Nanobody design against an ABM domain-containing protein from Chloroflexota

A tryptophan on a strand, beside a helical stretch rich in tyrosines and charged residues, marked the binding site on this ABM domain-containing protein from Chloroflexota. All structures and outcomes here were predicted by computer, and none was measured.

Target sequence: MYFGTVARLHLKPNMLDRFFAYGEEQQRRTDISGGVAMIVFQSDTDPLEIYLVVVAESEEQYRAQAASPEQHQEYLRMREMLQADPEWHDGQVLFAEFPPT

Starting nanobody (VHH) sequence: QVQLQESGGGLVQAGGSLRLSCAASGHTVSDLHVGWFRQAPGKEREFVGAIRALSDSTSYADSVKDRFTISRDNAKNTVYLEMNNLKPEDTAVYYCAARFGFGVNLSRPEDYAYWGQGTQVTVSS

Folding the sequences together gives this model.
Amino acid sequence: MYFGTVARLHLKPNMLDRFFAYGEEQQRRTDISGGVAMIVFQSDTDPLEIYLVVVAESEEQYRAQAASPEQHQEYLRMREMLQADPEWHDGQVLFAEFPPT
Amino acid sequence: QVQLQESGGGLVQAGGSLRLSCAASGHTVSDLHVGWFRQAPGKEREFVGAIRALSDSTSYADSVKDRFTISRDNAKNTVYLEMNNLKPEDTAVYYCAARFGFGVNLSRPEDYAYWGQGTQVTVSS
């Protein structure tokens, strides 16, 4: 069963450009160990409000990846751009559809 | 590698107070999530509370909320557990532990990579 999180992030006002650069770097990596998908949304009414969606193959894979040393560096870089800790909303994926490629 | 050393345990009367220290070396403690766990004889290791990396955000088990406080002193590279209004059921070996990464749940012992040796707290009635 796929498992993941929807996290609400609130960027510091002066970090929007840095966050976009960070996002582009993450896209080029694409190597999410045990990961199925990562989707990042910017609110259309508040440019500092970001929603991060992460999906892993299982709950065990999600928790192992989330606590990994490699993910720690990425988390610290992201956290420095935020006004507060992310609001994590963990759960099972009920439905997921990807466009044909 | 992260090394963690607990201190400050001992014997205390019910209703009393005690402060445990978790001194870190080999890493800046403010860059780690630090959790406190405890284990009474014959029981599984139990989450007590945690402090998140890069913030003052703390969380606590319901059984200790409002009685225990976690804080961090970056100059001493140390995390504290201040325990007030202690009860006999708080008697346990207390461990500090360090966790990498991100996530909502800091209460799972299996997510923590580094552990201290533990310090005994005994609350007499």

Numbering runs sequentially along each chain, without an antibody scheme. Initially, the binder's CDR3 placed F102 among target Y62, A66, Q71, Y75 and W88, while CDR2 reached target L76, R79 and D85. Backbone hydrogen bonds linked binder D31 and G101 to target H72. Every change below was made to the binder, and each trial was built on and compared with the template, the best design up to that point.

Trial 1. S55->G + F100->L + G103->P was predicted to be beneficial. In CDR3, G103 had only grazed target W88, whereas proline packed against Y75 and W88 and made a backbone hydrogen bond to W88. L100 kept target P69 and H72 but left S68, and G55 in CDR2 gave up a hydrogen bond to D85. Binder F102 traded packing on A66 for E74 and M78. Proline may have stiffened the loop against the aromatic surface, though no change was tested alone. This became the template.

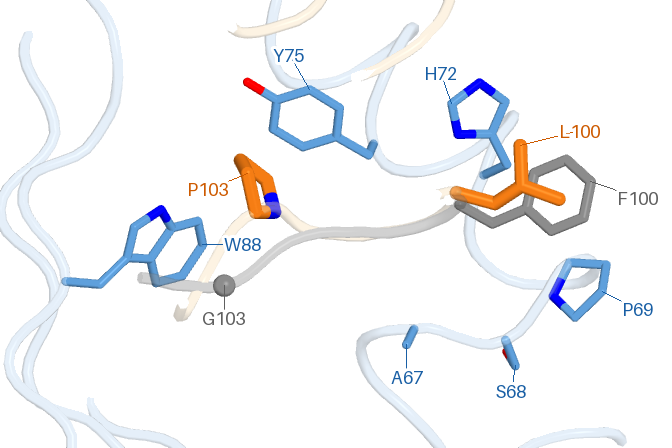
F100->L + G103->P near target P69, H72, Y75 and W88, with old side chains gray, new ones orange and target residues blue. Dashes in these pictures mark polar contacts in a single prediction; only those that persist from model to model count as bonds in the text.

Trial 2. H33->M + A53->F gave a large predicted loss, and the complex could not be modelled reliably. H33 in CDR1 had packed on target Y75, and A53 in CDR2 had brushed Y75, L76, R79 and D85. A phenyl ring may have been too bulky there.

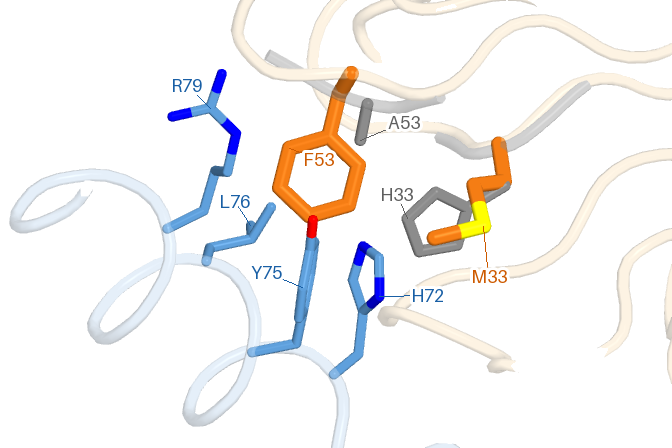
H33->M + A53->F overlaid on the template's pose, with target H72, Y75, L76 and R79.

Trial 3. R99->I + G101->E was predicted to weaken binding greatly. R99 had rested on target A67, and the G101 backbone had bonded to H72. No dependable pose emerged, perhaps because a backbone lying so close to the helix left little room for glutamate.

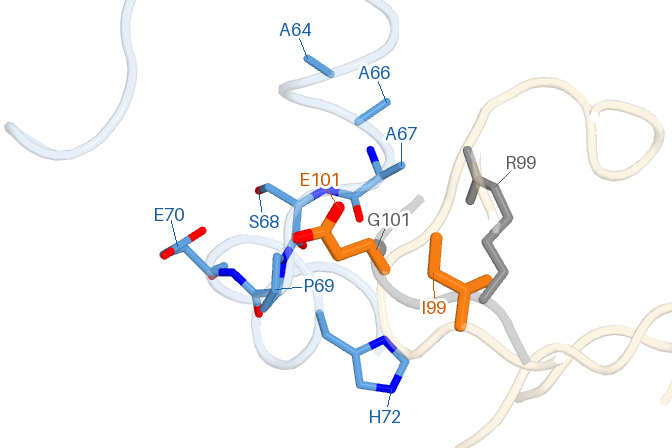
R99->I + G101->E overlaid on the template's pose, with target A67, P69 and H72.

Trial 4. F102->M + N105->G was predicted to be strongly deleterious. Methionine kept the backbone bond to target A66 and packed on Y75 and W88, but lost Q71, E74 and M78, suggesting that it filled the pocket less well than the ring. Position 105 still only grazed target R63, and binder P103 lost its hydrogen bond to W88.

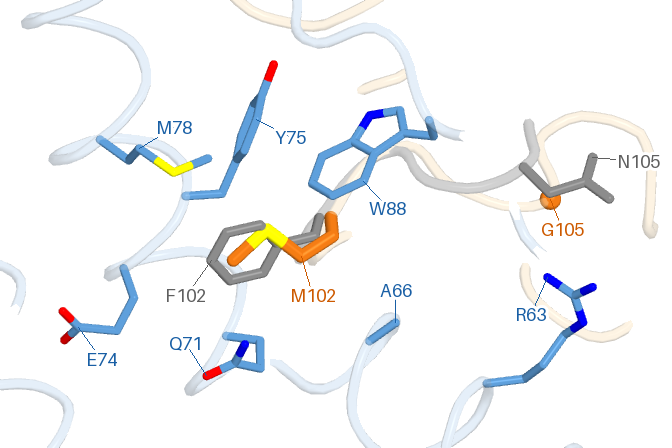
F102->M + N105->G with target R63, Q71, Y75, M78 and W88.

Trial 5. F102->R + V104->T was predicted to be neutral, and the template stayed. Arginine lost target E74 and M78 but kept the A66 backbone bond, lay against Y75 and W88, and hydrogen-bonded to Q65 and Q71. Threonine held W88 and exchanged valine's packing on Y62 and A66 for a hydrogen bond to D90. The polar gains plausibly offset the lost packing.

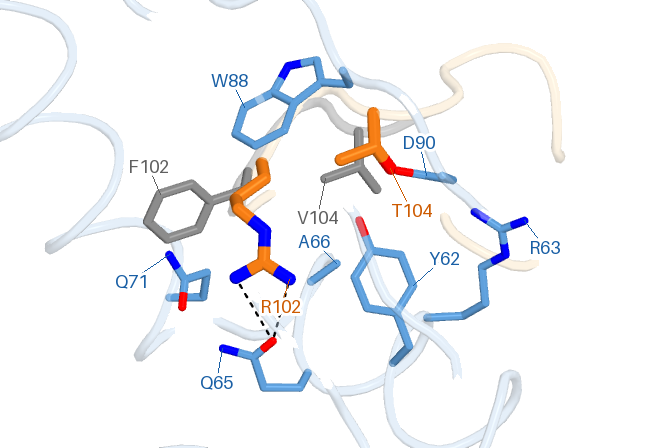
F102->R + V104->T with target Q65, Q71, W88 and D90.

Trial 6. L100->I + G101->I + F102->L produced a large predicted loss, with no trustworthy pose. These residues had gripped target P69, H72 and the pocket beside W88. Consecutive beta-branched side chains may have distorted the loop, while leucine offered less surface than phenylalanine.

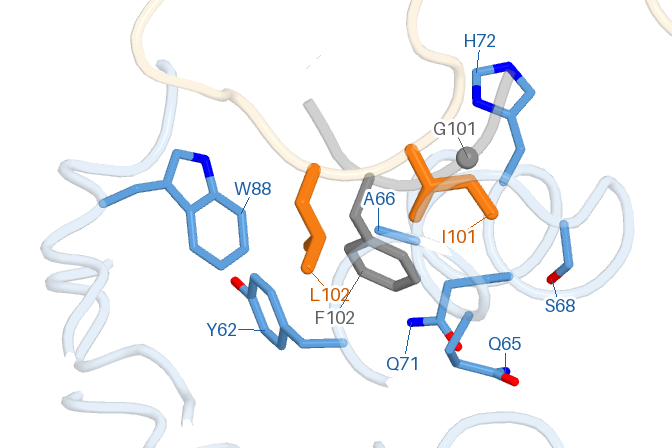
G101->I + F102->L with target A66, Q71, H72 and W88.

Trial 7. L100->K + F102->R + P103->G was predicted to weaken binding sharply, and the binder's placement became uncertain. Arginine at 102 had been tolerated in trial 5, so suspicion fell on the charge introduced beside target P69 and H72, or on removing proline from Y75 and W88.

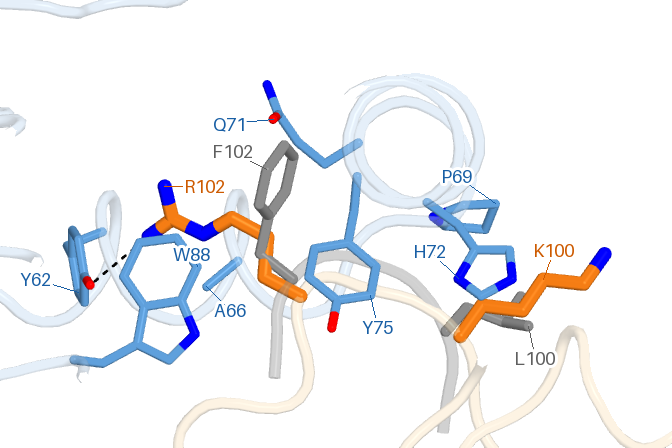
L100->K + F102->R with target P69, H72, Y75 and W88.

Trial 8. H33->Q + F102->V + D111->H was predicted to be highly deleterious. H33 had contacted target Y75, and D111 had contacted A67. Valine was probably too short to span the F102 pocket from Q71 to W88, but no reliable structure was available to show this.

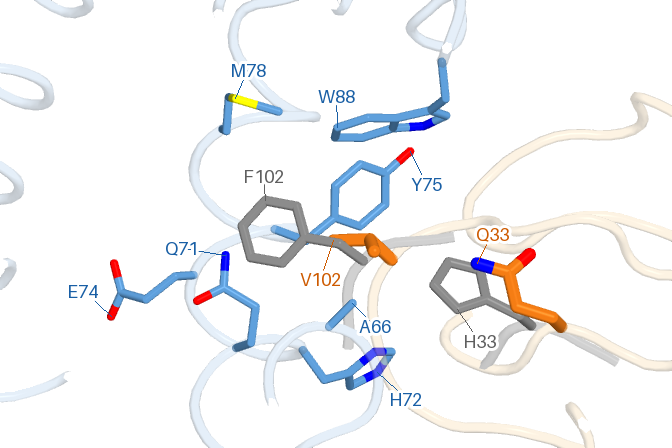
H33->Q + F102->V with target Q71, Y75, M78 and W88.

Trial 9. G55->N + L100->F + V104->L led to a large predicted loss. Asparagine added a hydrogen bond to target D85, F100 still covered P69 and H72, and L104 met Y62, A66 and W88 as valine had. Elsewhere, binder D31, R52 and P103 lost packing on L76, D85 and W88, respectively. The larger leucine may have nudged the loop, but the contacts did not explain so large a loss.

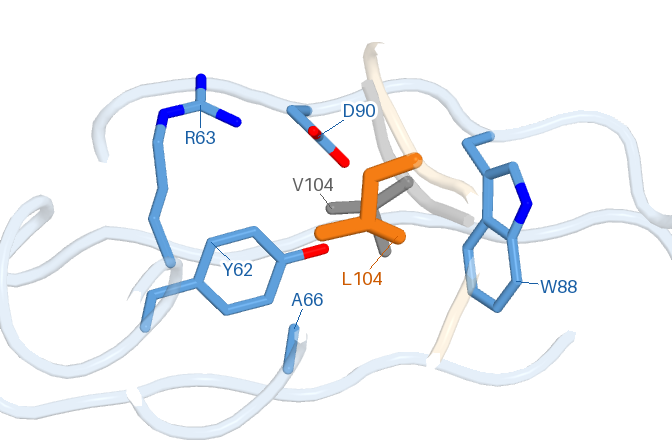
V104->L with target Y62, A66 and W88.

Trial 10. S57->Y + F102->Q was predicted to weaken binding severely and left the pose unresolved. Tyrosine replaced a small CDR2 residue that had hydrogen-bonded to target D85. Glutamine probably offered Y75 and W88 neither the surface of a ring nor the reach and charge of arginine.

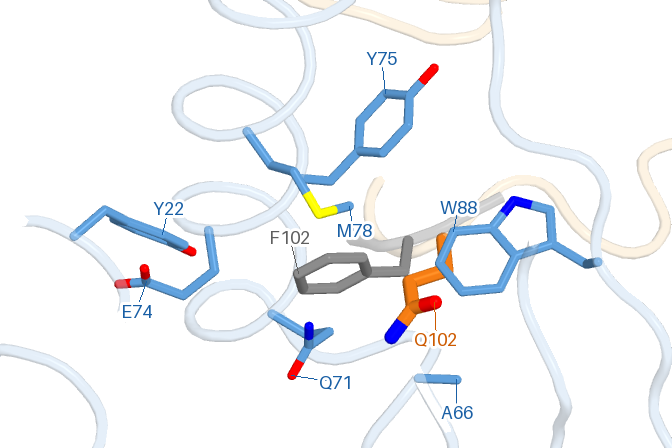
F102->Q with target Q71, Y75, M78 and W88.

Trial 11. R99->G + L100->K + N105->G brought a large predicted loss, without a credible complex. R99 had packed on target A67 and L100 on P69 and H72, while N105 had only skimmed R63. The added glycines may have loosened CDR3, and lysine may have suited the P69 surface poorly.

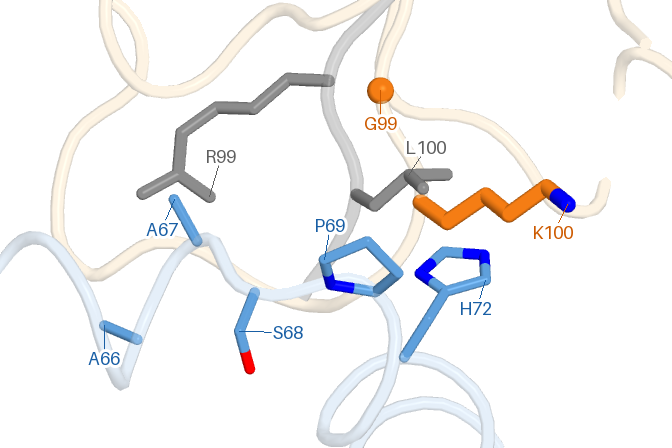
R99->G + L100->K overlaid on the template's pose, with target A67, P69 and H72.

Trial 12. R52->V + G101->V + F102->W was predicted to be strongly deleterious, and no firm pose was found. The changes removed the CDR2 arginine that had lain against target D85 and added bulk beside H72 and in the W88 pocket. Crowding was a plausible cause, though it could not be assigned to one position.

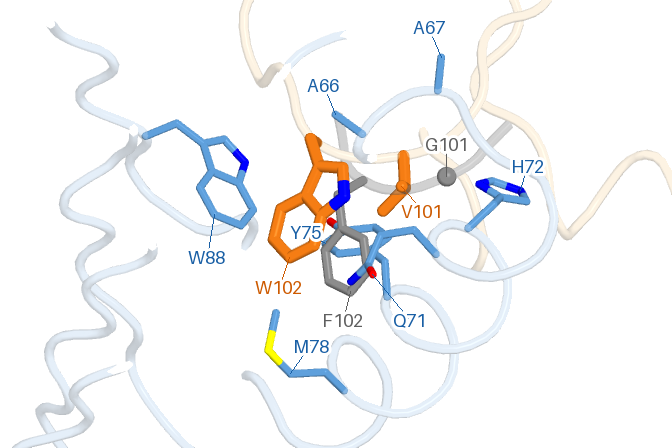
G101->V + F102->W with target H72, Y75 and W88.

Trial 13. G101->Y + V104->F was predicted to weaken binding greatly. Rings replaced the glycine bonded to target H72 and the valine nestled against Y62, A66 and W88. The binder no longer docked convincingly, suggesting that at least one site lacked the space.

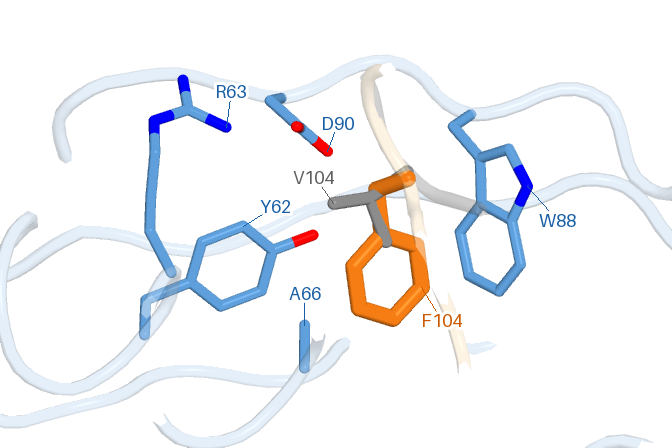
V104->F overlaid on the template's pose, with target Y62, A66 and W88.

Trial 14. R52->P + S57->Y + G101->N resulted in a large predicted loss and an indeterminate pose. Both CDR2 residues had touched target D85, and proline could also have bent that loop. Even a modest side chain at 101 may have disturbed the approach to H72.

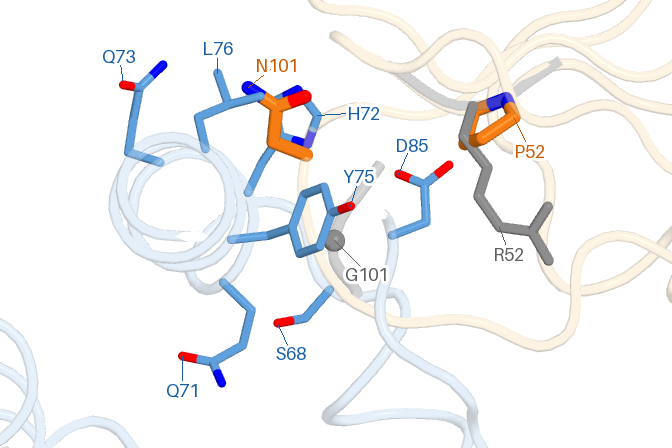
R52->P + G101->N overlaid on the template's pose, with target H72, Y75 and D85.

Trial 15. L54->E + S57->R + G101->W was predicted to be severely deleterious. L54 had packed on target L76 and R79, and S57 had bonded to D85. The new charges looked complementary to R79 and D85, yet no dependable complex formed, possibly because tryptophan could not fit against H72.

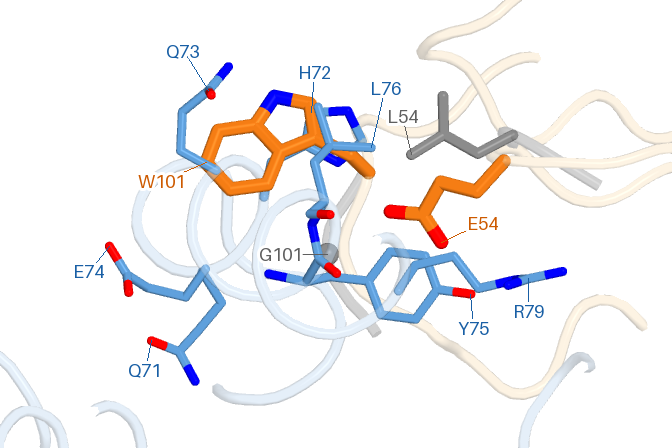
L54->E + G101->W overlaid on the template's pose, with target H72, L76 and R79.

Trial 16. D31->I + L54->R + S57->T gave a large predicted loss. D31 had made a backbone bond to target H72 and shared L76 with L54, while S57 had held D85. With all three anchors altered and no reliable pose, the cause remained unclear.

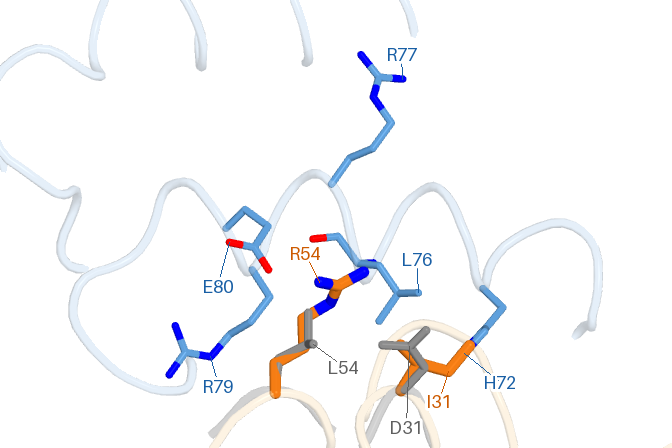
D31->I + L54->R overlaid on the template's pose, with target H72, L76 and R79.

Trial 17. L100->Y + F102->R + P103->G was predicted to weaken binding. Tyrosine kept target P69 and H72. Arginine stayed against Y75 and W88 and hydrogen-bonded to Y62, but lost Q71, E74 and M78, and glycine gave up proline's aromatic packing. This variant differed from trial 7 only at 100 and retained a pose, suggesting that tyrosine suited that position better than lysine.

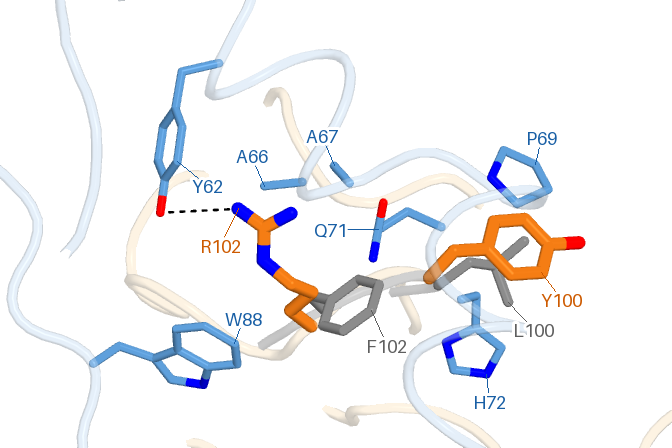
L100->Y + F102->R with target Y62, P69, H72 and W88.

Trial 18. N105->A + R108->H was predicted to strengthen binding. In CDR3, R108 had sat close to the like charge of target R63, whereas histidine packed on it and hydrogen-bonded to it. Alanine also packed on R63, and binder E110 gained a salt bridge to it, although P103 lost its bond to W88. Relief of charge repulsion was a likely contributor. This became the template.

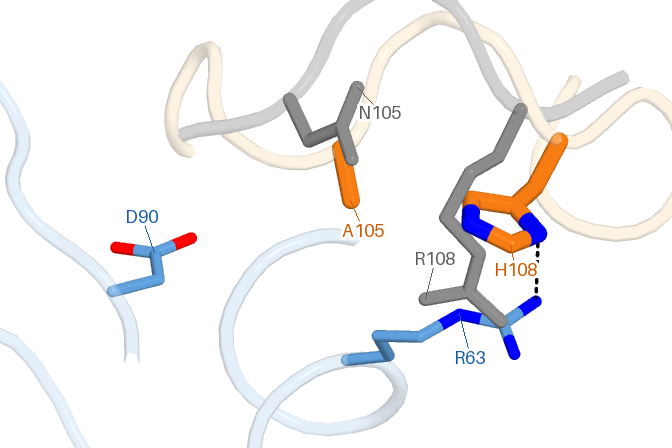
N105->A + R108->H with target R63 and D90.

Trial 19. L54->R + S57->P + A105->N gave a predicted gain. R54 kept leucine's packing on target L76, added a hydrogen bond to its backbone, and bonded to R79 through its own backbone. P57 lost serine's contacts with D85, but binder R52 formed a salt bridge and D56 a backbone bond to that residue, perhaps because proline reshaped CDR2. The restored N105 only grazed R63 and D90. All three changes were kept.

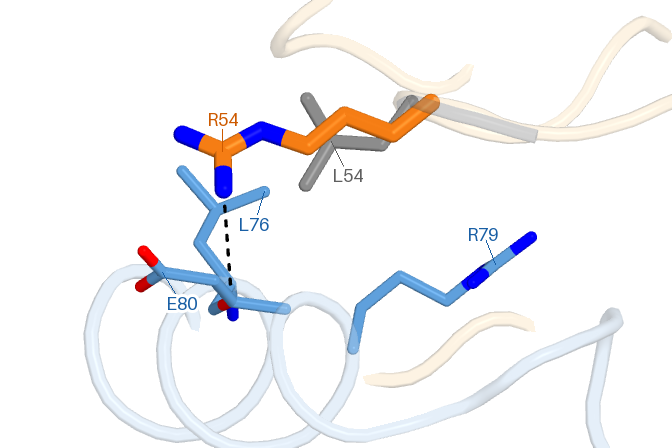
L54->R with target L76, R79 and E80.

The design from trial 19 was the best overall, with a confidently modelled interface and a large predicted gain over the start. It carried L54->R + S55->G + S57->P + F100->L + G103->P + R108->H.

Final sequence: QVQLQESGGGLVQAGGSLRLSCAASGHTVSDLHVGWFRQAPGKEREFVGAIRARGDPTSYADSVKDRFTISRDNAKNTVYLEMNNLKPEDTAVYYCAARLGFPVNLSHPEDYAYWGQGTQVTVSS

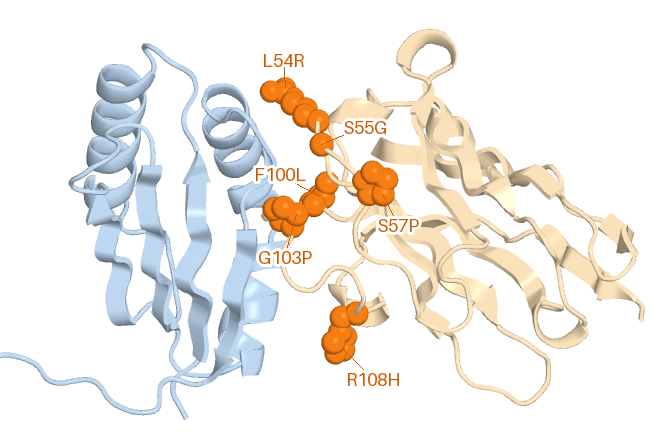
The final complex, with the target pale blue, the binder pale orange and side chains that differ from the start as orange spheres.

The predictions favored a CDR3 fitted closely to target H72, Y75 and W88, although changes always came in groups and single-position preferences remained inferences. That meant leucine at binder 100 against P69 and H72, glycine at 101, phenylalanine at 102 in the pocket, proline at 103 and compact valine at 104. Arginine at 102 paired with threonine at 104 was a neutral alternative.

Around this core, the predictions favored D31 and H33 against the helix bearing target H72, Y75 and L76, R99 against A67, and R54 reaching the L76 backbone. Target D85 suited a positive partner, binder R52, while target R63 suited histidine at 108 and a nearby acid, finally D111. The features to avoid, on these predictions, were any side chain at 101, smaller side chains at 102, lysine at 100, added bulk at 53 or 104, and a positive charge facing R63.